User: The target is elongation factor P from Enterobacterales: MINYSSNNFKIGMKFIFLNEPYFIESSDFVKPGKGQAFVRIKMRNLINEKLIDKTFKSTDSLNTADIVENDLLYLYTEKDNFYYFMYKKSFEQIMISKFIIKDKYKWLVPNQTYNIVFWNESPIFINLPNFIKLTVINTNMNVKSETINSVNKQAILSNGEIIKVPSFIKVGDKIKIDIRYKSYISRIKNK
The starting design is a 65-residue minibinder: EIRIRAEIINAFEFDGKLIIILRAFMRNKDDKYEVLLVIIFRKEGGKYKIFKLRPPRIRRLRRKQ
Where do they meet?

Model: Four binder strands lie against a site made mostly of target strands. The target offers nonpolar and aromatic surface at Leu73, Leu75, Tyr76, Tyr84, Met86 and Phe91, with polar groups at Glu78, Lys79, Gln93 and Asn111. Every structure and binding outcome here is computed, and none is measured. Each step builds on the reference, the best design so far.

User: Binder Phe12 rests on target Leu73, Leu75 and Asn111, Val38 on Gln93 and Ile40 on Phe91, while Arg57 engages Glu78 and Tyr84. Is binding preserved, improved or reduced following p.Phe12Tyr, p.Val38Leu, p.Ile40Val and p.Arg57Phe?

Model: Greatly reduced, by prediction, and the binder cannot be placed reliably. Losing the salt bridge to target Glu78 may contribute, but the substitutions cannot be separated.

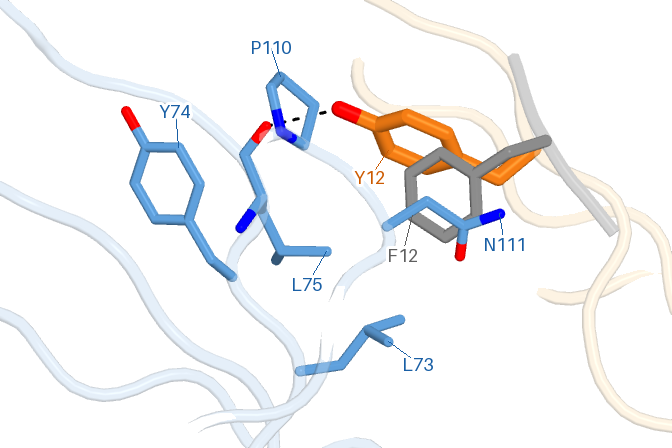
Binder p.Phe12Tyr is shown by target Leu73, Leu75 and Asn111, with the old side chain gray, the new one orange and target residues blue. Only one of the repeated predictions is pictured each time, with dashes for its possible hydrogen bonds; the text goes by what most predictions agree on, which may be fewer bonds.

User: Binder Phe14 touches target Leu73 and Lys88, and Phe51 touches target Phe91. Following p.Phe14Arg and p.Phe51Thr, how does binding compare with the reference?

Model: It is predicted to be far worse, with no dependable arrangement of the complex. Both rings give way to polar side chains, which probably cover nonpolar surface poorly.

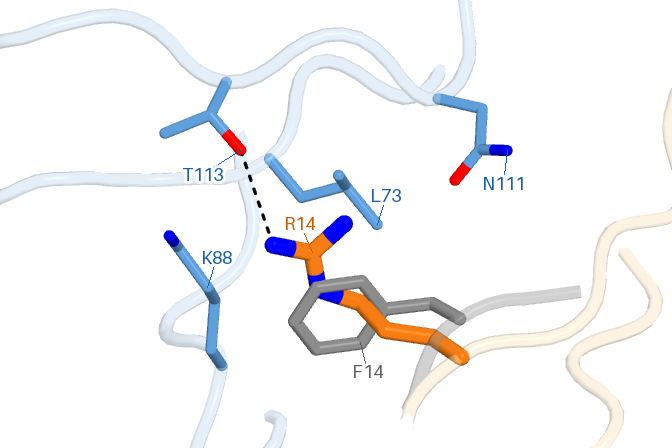
Binder p.Phe14Arg appears with target Leu73, Lys88 and Asn111.

User: Binder Ile40 meets target Phe91, and Arg57 bonds to target Glu78 and Tyr84. Would a variant with p.Ile40Val and p.Arg57Gln bind less well?

Model: Yes, it is expected to, and its position is uncertain. Valine is shorter and glutamine cannot form a salt bridge, so either could be responsible.

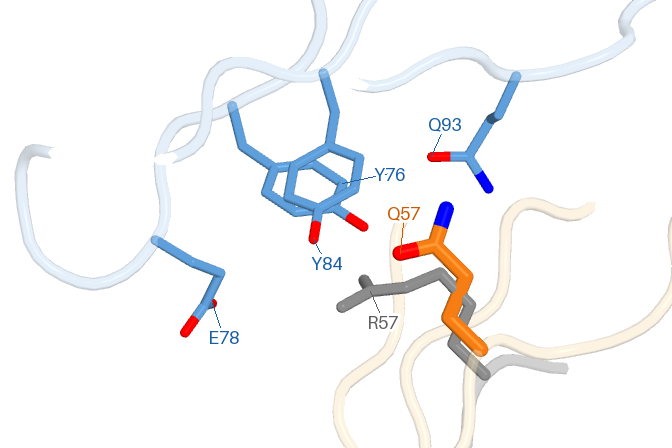
Binder p.Arg57Gln is drawn with target Tyr76, Glu78 and Tyr84.

User: Binder Asn10 grazes target Leu75 and Pro110, beside Phe12 on the target's leucines. Do p.Asn10Phe and p.Phe12Ile reduce affinity?

Model: Yes, predicted affinity falls sharply, and no clear binding mode emerges. Branched isoleucine may not replace a flat ring, or phenylalanine may crowd position 10. The starting design remains the reference.

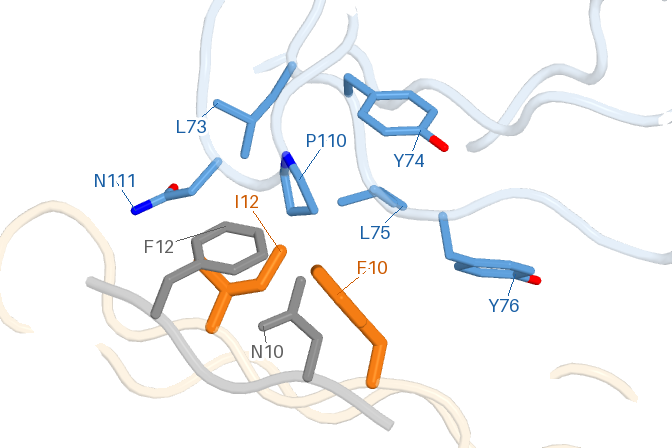
Binder p.Asn10Phe and p.Phe12Ile are shown by target Leu73, Leu75 and Pro110.

User: Binder Arg59, on the fourth strand, sits near the similarly charged target Lys79. How does p.Arg59Glu stack up against the reference?

Model: Ahead of it in predicted binding. Glu59 forms a salt bridge with target Lys79, so repulsion probably becomes attraction. Although binder Ile21 loses contact with target Leu75, this becomes the reference.

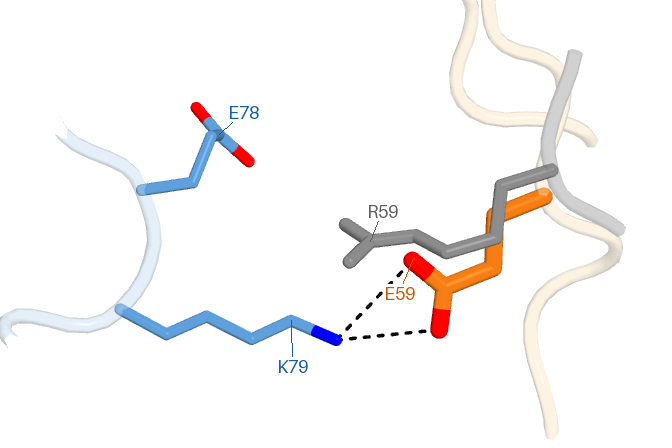
Binder p.Arg59Glu appears beside target Glu78 and Lys79.

User: Binder Glu13 has a backbone hydrogen bond to target Asn111, Ile19 skims the target's leucines and Met86, Ile21 meets Tyr76, and Lys52 meets Phe91. Is binding preserved, improved or reduced following p.Glu13Leu, p.Ile19Val, p.Ile21Tyr and p.Lys52Pro?

Model: Modelled binding is greatly reduced, leaving no trustworthy contacts to read. Proline may disrupt the fourth strand, and tyrosine may be too large at position 21.

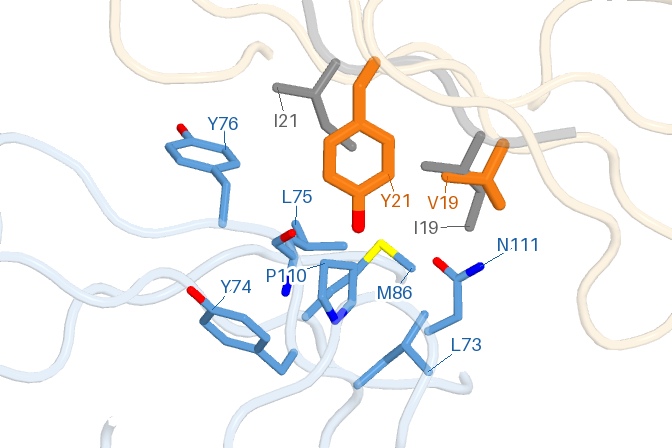
Binder p.Ile21Tyr and p.Ile19Val are drawn with target Leu73, Leu75, Tyr76 and Met86.

User: Binder Ile9 brushes target Tyr76 and Glu78, Phe14 lies on Leu73 and Lys88, Lys17 lies on Phe91, and Pro56 has no steady partner. Following p.Ile9Val, p.Phe14Trp, p.Lys17Tyr and p.Pro56Leu, how does the binder compare?

Model: It is predicted to bind better, and all four carry forward. Val9 settles on target Tyr76, Trp14 also reaches target Met86, Tyr17 keeps target Phe91, and Leu56 meets target Tyr84 and Gln93. Elsewhere, binder Arg23, Leu36 and Ile40 gain contacts, while Glu13 loses its hydrogen bond and Arg57 its packing against target Tyr84. Broader nonpolar coverage plausibly helps, though no single substitution can be credited.

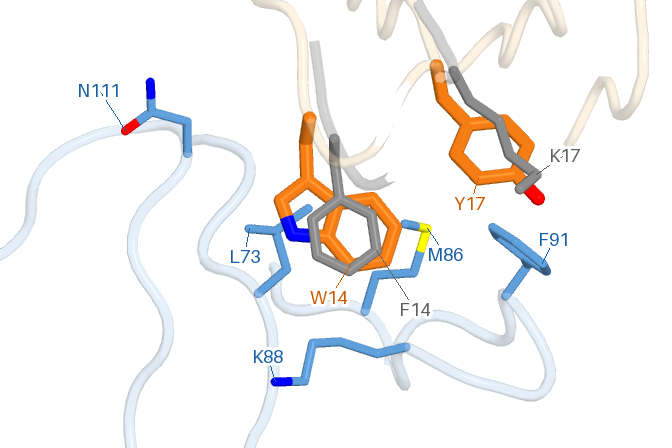
Binder p.Phe14Trp and p.Lys17Tyr are shown with target Leu73, Met86, Lys88 and Phe91.

User: Binder Phe12 covers the target's leucines, Pro110 and Asn111, Phe51 and Lys52 touch target Phe91, and Arg57 pairs with target Glu78. Would p.Phe12His, p.Phe51Trp, p.Lys52Glu and p.Arg57Lys make it bind less well?

Model: Yes, far less well in the prediction, which finds no convincing placement. Histidine may be too polar for the leucine patch, though the other changes could also matter.

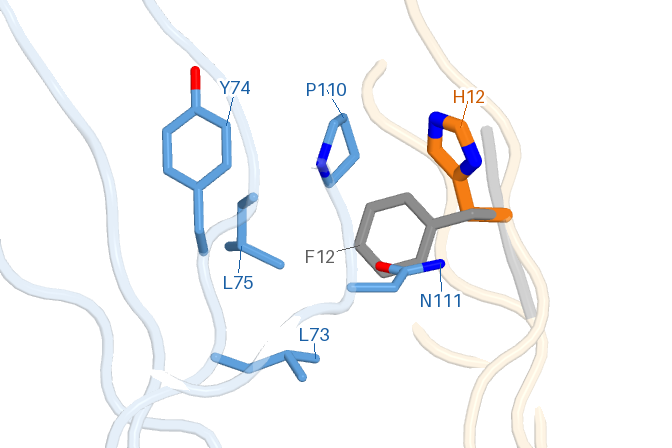
Binder p.Phe12His appears with target Leu73, Leu75, Pro110 and Asn111.

User: Binder Val38 lies against target Gln93, and Phe51 against target Phe91. Do p.Val38Thr and p.Phe51Ile reduce affinity?

Model: Yes, computed affinity drops. Both contacts survive, and Thr38 even adds a hydrogen bond to Gln93, but binder Trp14 loses target Met86 and Leu36 loses target Tyr84. The new bond may not repay that lost packing.

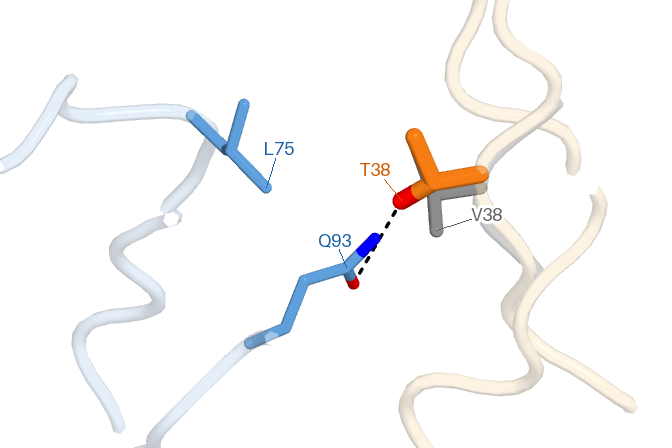
Binder p.Val38Thr is drawn beside target Leu75 and Gln93.

User: Binder Tyr17 and Phe51 touch target Phe91, Glu34 sits near target Glu78, and Glu59 pairs with target Lys79. How does a variant with p.Tyr17Phe, p.Glu34Gln, p.Phe51Met and p.Glu59Gln stack up?

Model: Behind the reference in predicted binding. Phe17 and Met51 stay on target Phe91, and Gln34 trades a like-charge pairing for a hydrogen bond to Glu78. However, Gln59 hardly reaches Lys79, and binder Trp14 loses target Met86. Those losses probably outweigh the gain.

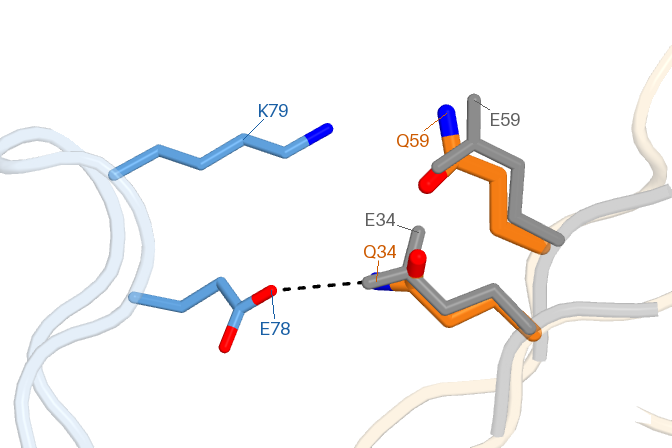
Binder p.Glu34Gln and p.Glu59Gln are shown with target Glu78 and Lys79.

User: Binder Glu13 now only grazes target Asn111. Is binding preserved, improved or reduced following p.Glu13Lys?

Model: Preserved, as modelled. Lys13 makes the same faint contact, suggesting that charge matters little here. The reference keeps Glu13.

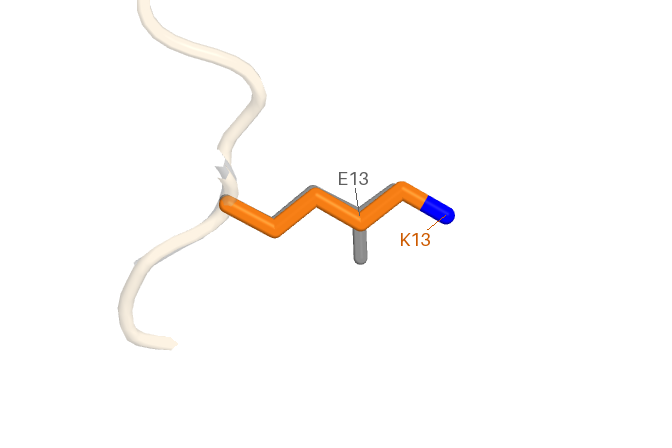
Binder p.Glu13Lys is shown with no target residue near enough to draw.

User: Binder Ile21, on the second strand, rests on target Tyr76. Following p.Ile21Tyr alone, how does binding compare?

Model: It is predicted to be far worse, without a credible docked arrangement. The larger ring probably does not fit. This substitution could also suffice to explain the loss in the earlier step that includes it.

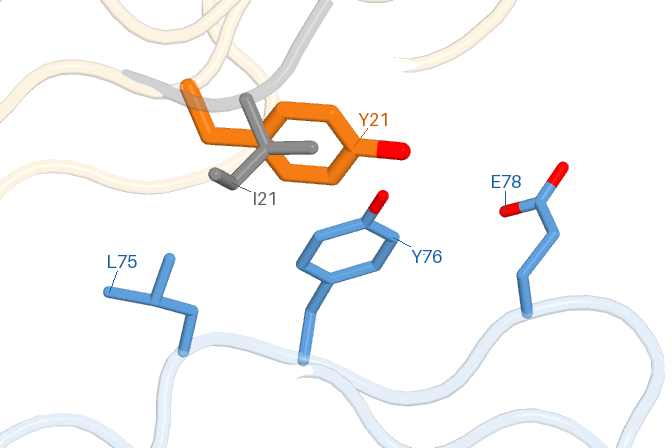
Binder p.Ile21Tyr appears by target Leu75, Tyr76 and Glu78.

User: Binder Tyr17 and Lys52 contact target Phe91, Glu34 neighbors target Glu78, and Val38 meets target Gln93. Would a variant with p.Tyr17Lys, p.Glu34Leu, p.Val38Trp and p.Lys52Gln bind less well?

Model: Yes, much weaker binding is expected, and its placement is unresolved. Tryptophan crowding a space suited to valine is one possible cause.

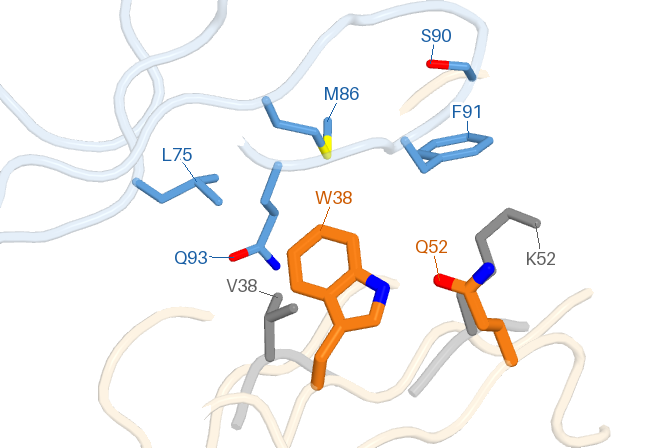
Binder p.Val38Trp and p.Lys52Gln are drawn with target Met86, Phe91 and Gln93.

User: Binder Lys52 leans on target Phe91, while Arg54 only brushes target Glu92 and Gln93. Do p.Lys52Gln and p.Arg54Ser reduce affinity?

Model: No, they raise predicted affinity, and both join the reference. Gln52 hydrogen-bonds to the backbone of target Phe91, and Ser54 to target Gln93. Shorter, neutral side chains may suit this edge better than long, flexible cations. That also suggests Gln52 is not by itself behind the previous step's loss.

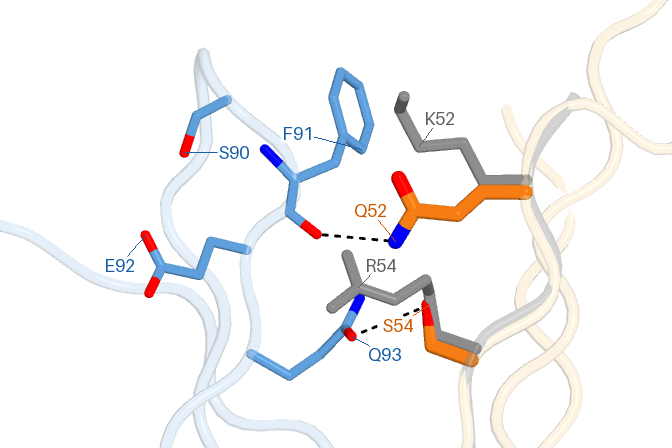
Binder p.Lys52Gln and p.Arg54Ser are shown by target Phe91, Glu92 and Gln93.

User: Binder Phe12 covers the target's leucine patch, Glu13 skims Asn111, Leu36 touches Tyr76, Glu78 and Tyr84, and Leu56 touches Tyr84 and Gln93. How does a variant with p.Phe12Glu, p.Glu13Asp, p.Leu36Arg and p.Leu56Met stack up?

Model: Far behind in computed binding, with no reliable geometry. Burying charges at positions 12 and 36 is probably costly, since they must shed water to do so.

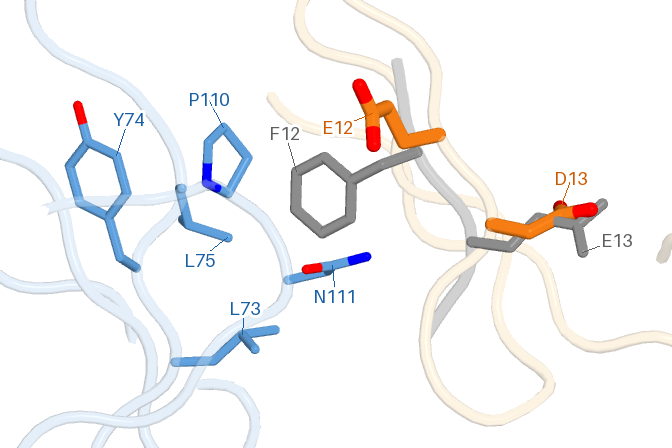
Binder p.Phe12Glu and p.Glu13Asp are overlaid on the earlier design's pose, by target Leu73, Leu75 and Asn111.

User: Binder Asn10 hydrogen-bonds to the backbone of target Leu75 and touches Tyr76, while Arg23 forms a salt bridge with target Glu78. Is binding preserved, improved or reduced following p.Asn10Gln and p.Arg23Lys?

Model: Improved, by prediction, so both are kept. Gln10 gives up that hydrogen bond and lies against target Tyr76 and Pro110, while Lys23 scarcely reaches Glu78. Meanwhile, binder Glu13 regains its backbone bond to target Asn111, and Arg57 its salbridge with Glu78. The benefit may therefore be partly indirect.

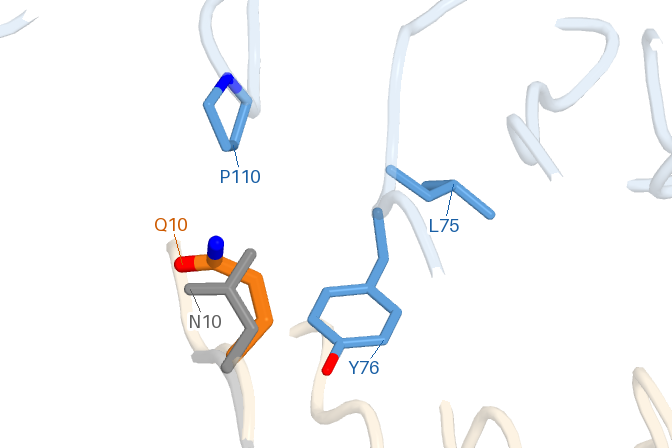
Binder p.Asn10Gln appears with target Leu75, Tyr76 and Pro110.

User: Which design is best overall?

Model: The one combining p.Ile9Val, p.Asn10Gln, p.Phe14Trp, p.Lys17Tyr, p.Arg23Lys, p.Lys52Gln, p.Arg54Ser, p.Pro56Leu and p.Arg59Glu. It is predicted to bind far better than the start, with a confidently modelled interface: EIRIRAEIVQAFEWDGYLIIILKAFMRNKDDKYEVLLVIIFRKEGGKYKIFQLSPLRIERLRRKQ

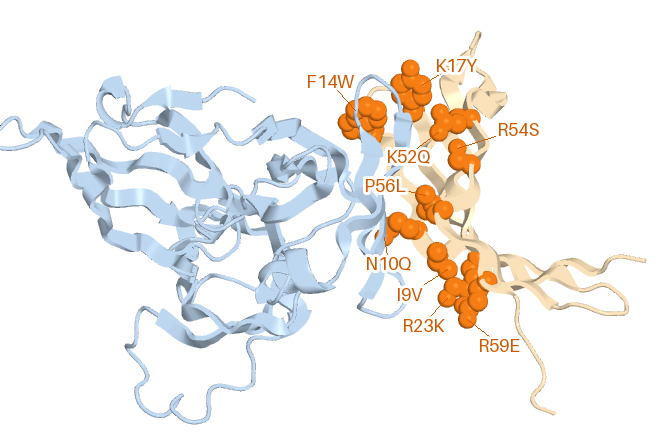
The whole final complex shows the target in pale blue and the binder in pale orange, with side chains that differ from the start as orange spheres.

User: What does this target want from a binder?

Model: The predictions favor a broad, closely fitted nonpolar face. Binder Phe12 and Trp14 supply rings for the patch around target Leu73. Aliphatic Val9, Ile21, Leu36 and Leu56 cover target Tyr76 and Tyr84, compact Val38 meets target Gln93, and Tyr17, Ile40 and Phe51 surround target Phe91.

At the edges, they favor an acid at binder position 59 facing target Lys79, arginine at 57 facing target Glu78, and neutral hydrogen-bonding residues at 52 and 54. Position 13 tolerates either charge.

They disfavor tyrosine at binder position 21. Every variant replacing Phe12, Val38, Phe51 or Arg57 also falls behind, although always alongside other substitutions, so those warnings are less certain. An added hydrogen bond does not appear worth the loss of packing or a salt bridge elsewhere.